A minibinder against DNA polymerase V from Pseudogulbenkiania subflava

The starting design is a 69-residue minibinder that lays one strand along a strand of its target, DNA polymerase V from Pseudogulbenkiania subflava DSM 22618, represented here by what may be a single domain. All structures are computed, and each substitution's effect is inferred from how a prediction model rates the interface, with nothing measured.

Target sequence: MTIPLLARVAHAGFPSPASNYLDQSLNLHDYLVEDKPATFFMRVATDDMKGFGIQRGDILVVDRGRTPQHEQIVVAELDGEFVVRQFRQRGNRMALVSHGEHHRATLFEEGQELRVFGVVTSSIHQFVRTR

Starting binder: MKIKVRAFDLDPETGELREIEETEEDIRLGKRYARELRREFPKAKLPEGFFAQPPDRGNRLIEFSEVED

Co-folded model of the target and the binder:
């Protein structure tokens, strides 16, 4: 992402000396989506990640062209469901971490399968619902 | 397996999603996305709330989810 963010305070509404946050002509899709063929969107169905700022009803921008790295948020398969978790990796061990009220982790040892759908690059939270 | 397909326009300035009437091509694309994901993730159910953006369709998003037979 090489385009400067001119609307950093859109939710707060106060001005910035470096930019005018009120420019509603900023193409948000181009800002959020780096690689259209690899990009999916997912609506968050639970509060399991509230501690990471991801709430029920949010829209996630998911990039399937990225390799997960330590501390990134991912969508992964766990027990037959797609889930949103923080990916953690230390040496040969990987973990998926959720943060609702408390941290909870699922550990994967070397040789255990962890199937990542994609890396979450952004989360969009709407305070006013259109439906 | 039955696949439910819905179509949406994304407003690039506001980020608002507006449901629109799906075309036959939207249905075809949604079923294709679902088949491809089922091959890669054979154990996972495709829930509501997954959207793909097909190339060359502008700001059109396609939702595809599994429904019970």

The binder's third strand is held by backbone hydrogen bonds from Phe51 to target Phe41 and from the preceding Gly49 to target Arg43. Alongside, binder Leu37, Phe41, Ala44, Leu46 and Phe50 cover a hydrophobic patch built around target Phe82 and Phe117. Both chains have a Phe41, so the two need keeping apart. Binder Glu40 forms a salt bridge with target Arg64, while binder Leu10, Pro12 and Gln53 reach target Leu28 and His29. Each trial makes one substitution in the baseline, the best design up to that point.

The first trial, F50Y, scores below the starting design. Binder Phe50 sits in the third strand, against target Met42, Phe82 and Phe117. With tyrosine there, the model cannot place the binder confidently, so there are no new contacts to read. Probably the hydroxyl adds length and polarity where the nonpolar surroundings can accommodate neither.

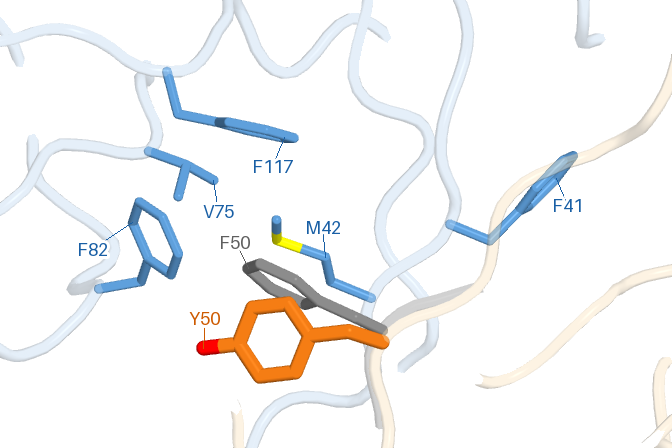
F50Y near target Met42, Phe82 and Phe117, with the old side chain gray, the new one orange and target residues blue, as in all the close-ups. Only one of the repeated predictions is pictured each time, with dashes for its possible hydrogen bonds; the text goes by what most predictions agree on, which may be fewer bonds.

E16D, in the binder's second strand, scores level with the baseline. The glutamate lies against target Thr130, whereas the shorter aspartate hydrogen-bonds to target Gln126, and binder Glu13 picks up target Met1. Trading one peripheral contact for another seems to matter little, and Glu16 stays.

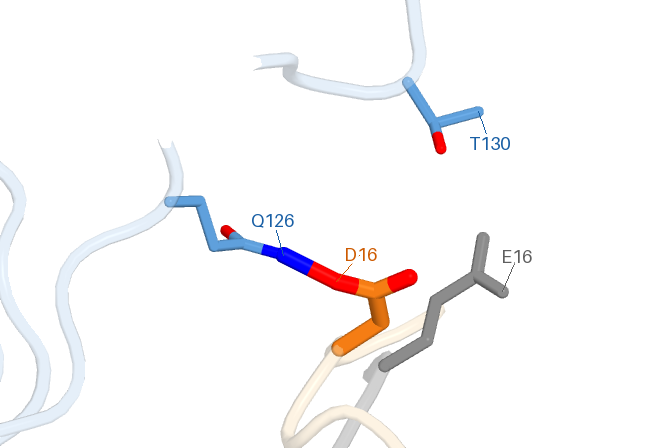
E16D with target Gln126 and Thr130.

Next door, L17N is neither favored nor disfavored by the calculation. Binder Leu17 only grazes target Arg43, and asparagine makes no persistent contact at all. The leucine is kept, though its slight hydrophobic touch appears dispensable.

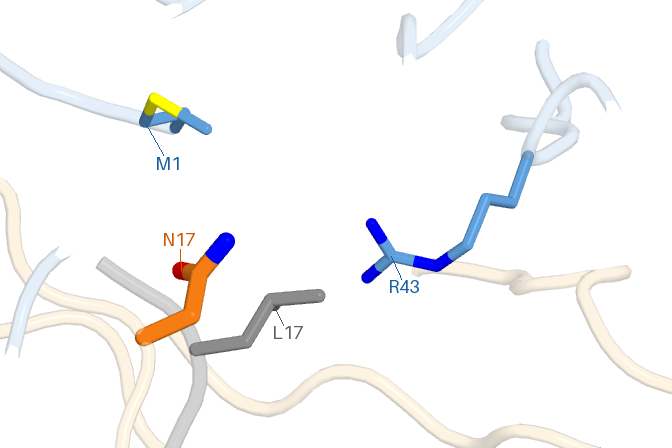
L17N with target Met1 and Arg43.

With F41L, the design scores far below the baseline. Binder Phe41, in the loop after the helix, spreads its ring over target Phe82, Arg115, Val116 and Phe117, and the leucine variant has no reliable docked position. Leucine is hydrophobic too, so what is missing is presumably the broad, flat surface that lets one side chain span this part of the patch.

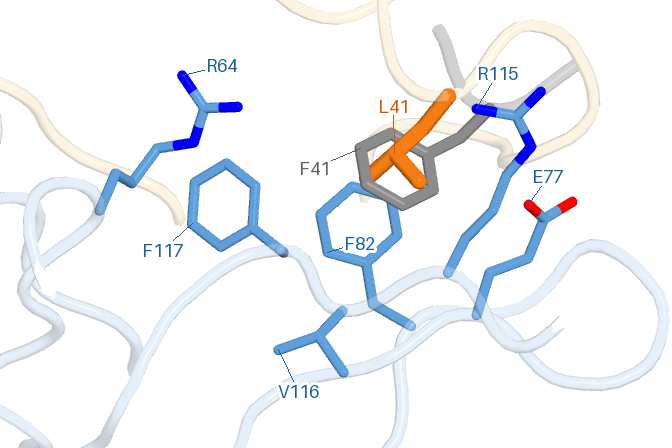
F41L among target Phe82, Arg115, Val116 and Phe117.

F51W makes no appreciable difference in the calculation. Like the phenylalanine, tryptophan keeps the third strand's backbone hydrogen bond to target Phe41 and rests on that residue, and it also reaches target Met42 and Arg43. Binder Gln53 gains target Lys36, but binder Pro12, Glu16 and Ala44 lose contacts with target Leu28, Thr130 and Glu77, respectively. The gains and losses may cancel, and the tryptophan is not retained.

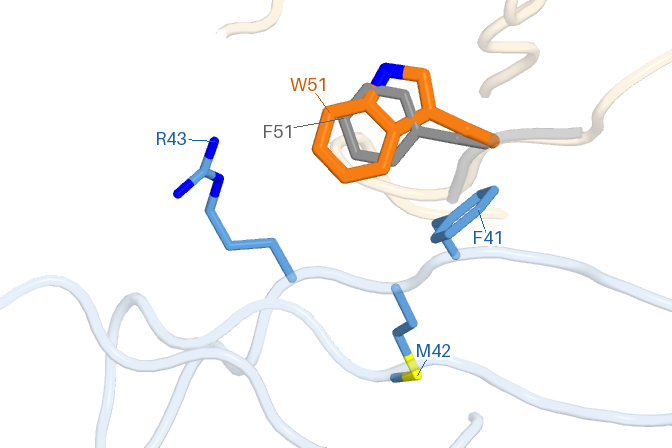
F51W beside target Phe41, Met42 and Arg43.

K45H also scores about the same as the baseline. This binder loop residue hydrogen-bonds to target Gly80 backbone to backbone, which histidine does just as lysine did, so the side chain probably matters little. Binder Leu10, Pro12 and Glu16 lose their target contacts at no evident cost, suggesting that they contribute little. Lys45 remains.

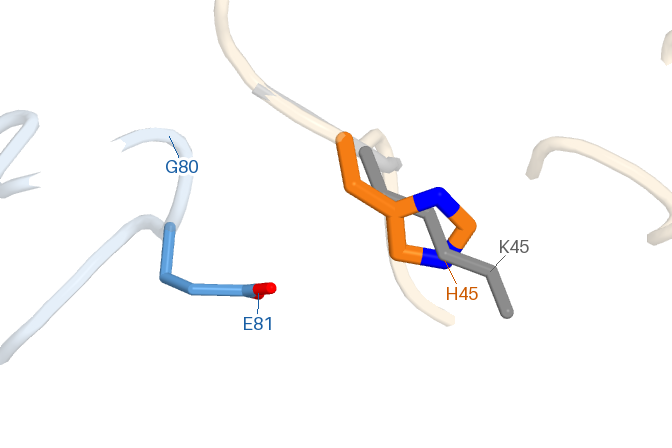
K45H next to target Gly80 and Glu81.

In the binder's fourth strand, F64L comes out even with the baseline. Phe64 leans on target Phe40, and the smaller leucine loses steady contact with it. Binder Tyr33 now meets Phe40 and binder Pro47 meets target Met42 and Phe82, while binder Phe50 slips off Phe82 and Glu16 off Thr130. Other residues seem able to compensate for the missing ring, but with no net gain the baseline stands.

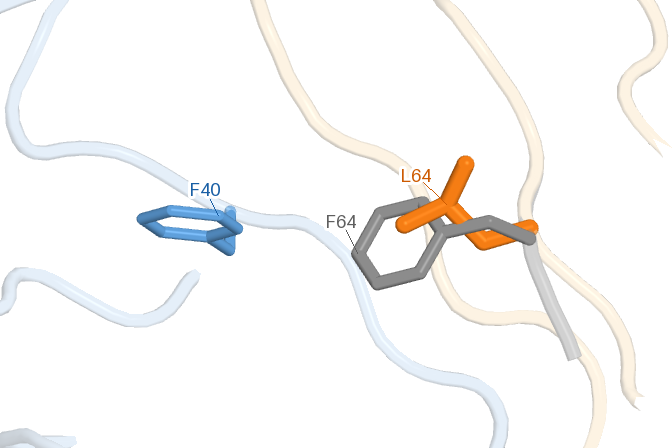
F64L opposite target Phe40.

F51Y is favored by the calculation and becomes the new baseline. Binder Tyr51 makes the same backbone hydrogen bond and the same packing contact with target Phe41 as the phenylalanine did, so the contacts do not explain the gain. A hydroxyl could suit a partly exposed spot on the strand, but that is conjecture. The wider reach of tryptophan brought no such benefit.

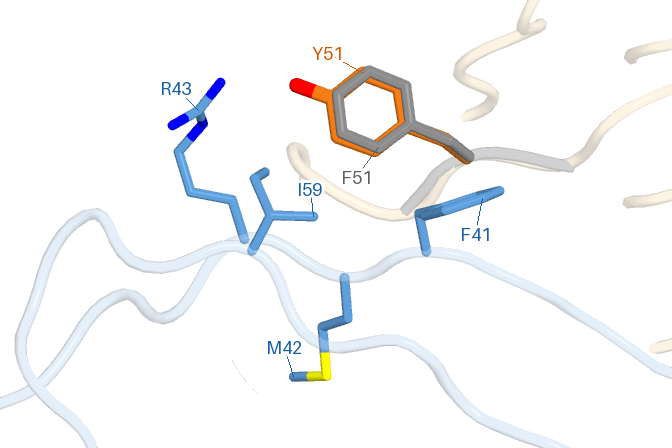
F51Y with target Phe41, Met42, Arg43 and Ile59.

P42L scores below this Tyr51 baseline and is dropped. Neither proline nor leucine at this binder loop position holds a lasting contact with the target. The variant even adds contacts elsewhere, from binder Glu13, Ala44 and Leu46 to target Met1, Glu77 and Phe82, respectively. The cost may lie within the binder, where proline restricts the backbone right after Phe41 and could help present that ring.

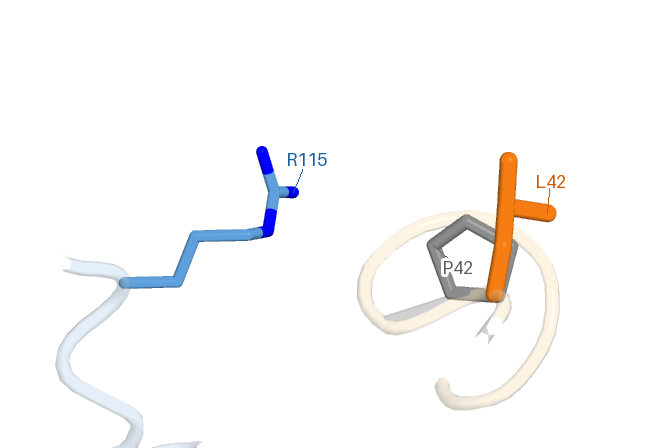
P42L near target Arg115.

The calculation strongly disfavors A44R. In the same binder loop, Ala44 sets its methyl group against target Phe82, and with arginine the complex is no longer predicted with confidence. Target Glu77 and Glu81 are nearby and might look like partners for a positive charge, but a long, charged side chain is probably hard to fit where the loop runs so close to the aromatic surface.

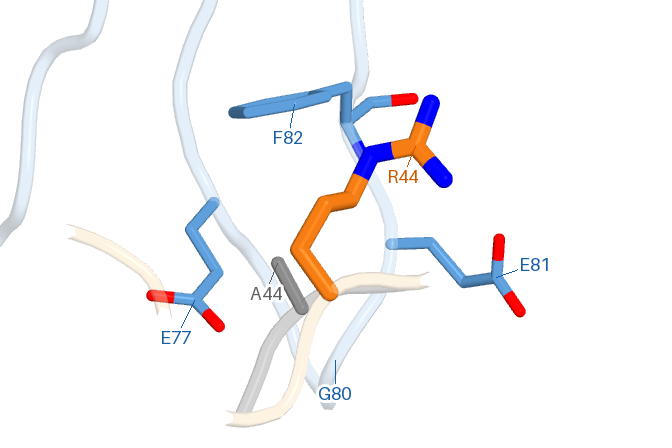
A44R with target Glu77, Gly80, Glu81 and Phe82.

For L46I, the outcome is essentially unchanged. In the current baseline, binder Leu46 merely brushes target Phe82 from the loop, and isoleucine has no regular contact. Rearranging the branching of so marginal a side chain seems to matter little, and the leucine stays.

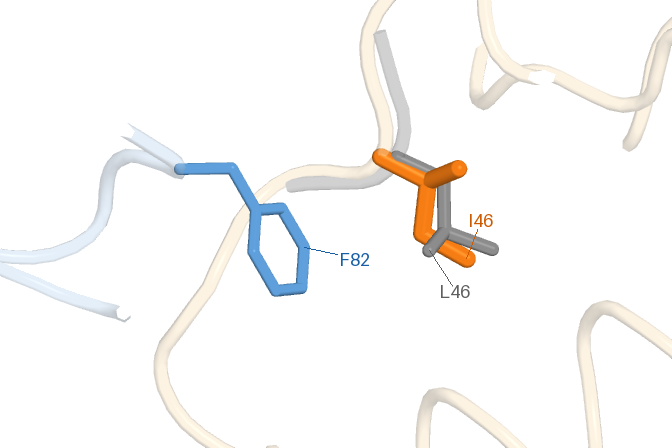
L46I near target Phe82.

E16M scores on a par with the baseline and is not carried forward. Here binder Glu16 hydrogen-bonds to target Thr130, and methionine replaces that bond with simple packing on the same residue. With aspartate and methionine both neutral, this position appears to need neither a charge nor a particular length.

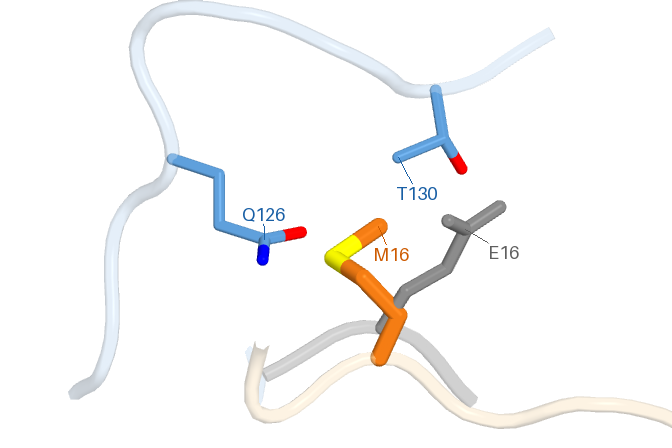
E16M with target Gln126 and Thr130.

F50L scores far above the baseline and is adopted alongside Tyr51. Binder Phe50 contacts target Met42, Phe82 and Phe117, whereas Leu50 settles against target Phe40 and Phe117, and binder Pro47 comes onto Phe82. Taken with the tyrosine result, this suggests a site that prefers a compact nonpolar group, where a rigid ring may keep the surfaces from closing comfortably. The same exchange was strongly disfavored at binder position 41, so the local shape seems to matter more than hydrophobicity alone.

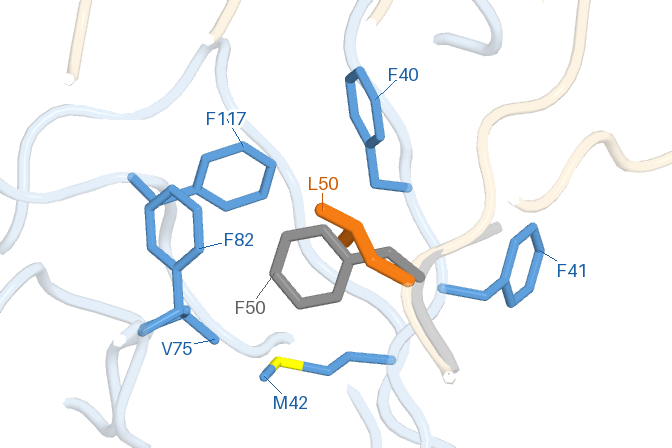
F50L among target Phe40, Met42, Phe82 and Phe117.

L17G is heavily disfavored against the new baseline. Binder Leu17 makes only glancing contact with target Arg43 and Ile59, and glycine makes none that persists. Meanwhile binder Leu50 trades target Phe117 for Met42. Since asparagine also gave up contact at position 17 without penalty, albeit in an earlier baseline, the likelier cause is glycine's flexibility. It is a poor strand former and could loosen the sheet that supports the interface. Leu17 is retained.

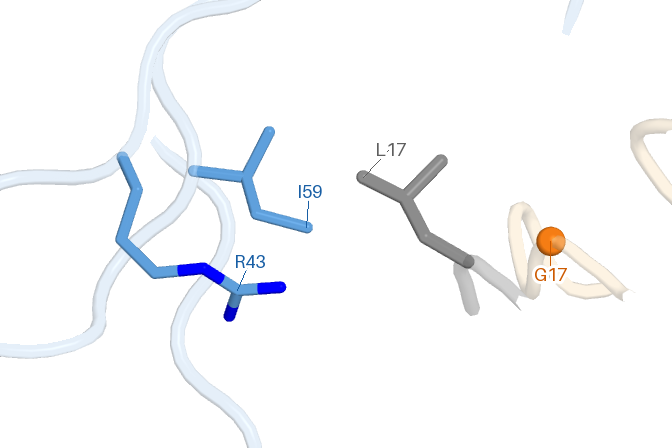
L17G with target Arg43 and Ile59.

P55K scores above the baseline and joins Leu50 and Tyr51. Binder Pro55, in the loop after the third strand, has no stable target contact, while lysine forms a salt bridge with target Glu34. The binder also shifts on the target. Its Gln53 gives up a hydrogen bond to target His29, gains a backbone hydrogen bond to target Thr39 and lies against target Phe41, while binder Leu10 and Pro12 let go of target His29 and Leu28. The strand pairing thus grows longer. The charge pair and the removal of proline's backbone constraint may both contribute, and this trial cannot separate them.

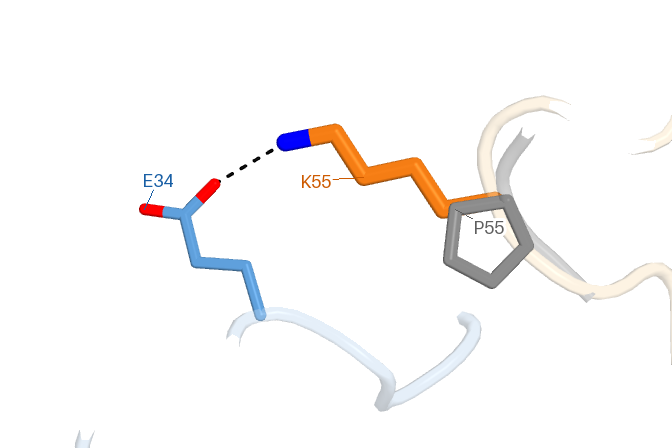
P55K with target Glu34, the old binder superposed on the new pose.

A44V scores much like the baseline, which keeps its alanine. Binder Ala44 touches only target Phe82, while valine also reaches target Glu77, Gly80 and Glu81. Binder Leu50 gains target Met42, but binder Pro47 loses Phe82. Unlike arginine, a modestly larger nonpolar group evidently fits, though its extra contacts bring no predicted benefit.

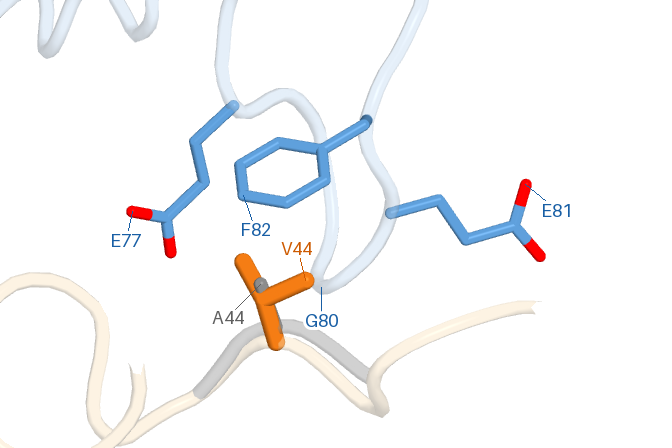
A44V against target Glu77, Gly80, Glu81 and Phe82.

The best design overall carries F50L, F51Y and P55K. It scores far above the starting design, and its interface is predicted with confidence.

Final binder: MKIKVRAFDLDPETGELREIEETEEDIRLGKRYARELRREFPKAKLPEGLYAQPKDRGNRLIEFSEVED

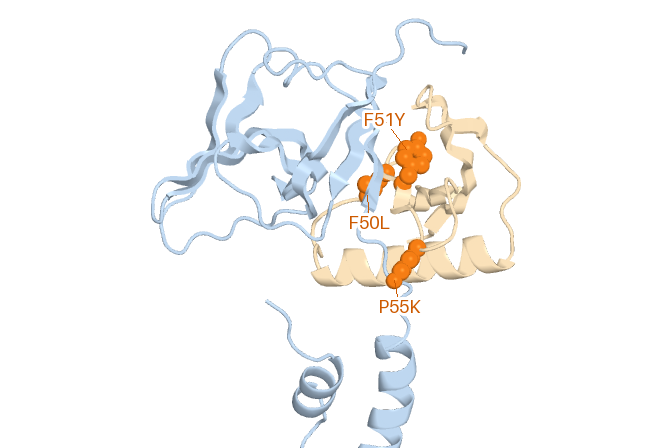
The final complex, with the target pale blue, the binder pale orange and the side chains that differ from the start as orange spheres.

For this target, the predictions favor a binder that pairs a strand with the target's Thr39 to Arg43 stretch and covers the adjoining Phe40, Phe82 and Phe117 with well-fitted nonpolar groups. On the binder, that means a broad phenylalanine ring at 41, a compact leucine at 50, which in the final model touches all three of those target rings, and a small nonpolar residue such as alanine or valine at 44. Tyrosine is the preferred aromatic of those tried at binder position 51, over target Phe41, and lysine is favored at 55, facing target Glu34. Binder Leu37 on target Phe117 and the salt bridge from binder Glu40 to target Arg64 appear in both the starting and final models, but neither was tested.

The calculations argue against leucine at binder position 41, a ring at 50 (especially tyrosine) and arginine at 44. They also favor keeping Pro42 and avoiding glycine at 17, probably for the sake of the binder's own shape, since neither position makes much contact. Binder positions 16, 45, 46 and 64 tolerate the substitutions tried. Simply adding contacts is a poor guide to predicted binding here, and the largest gain comes from making a central side chain smaller.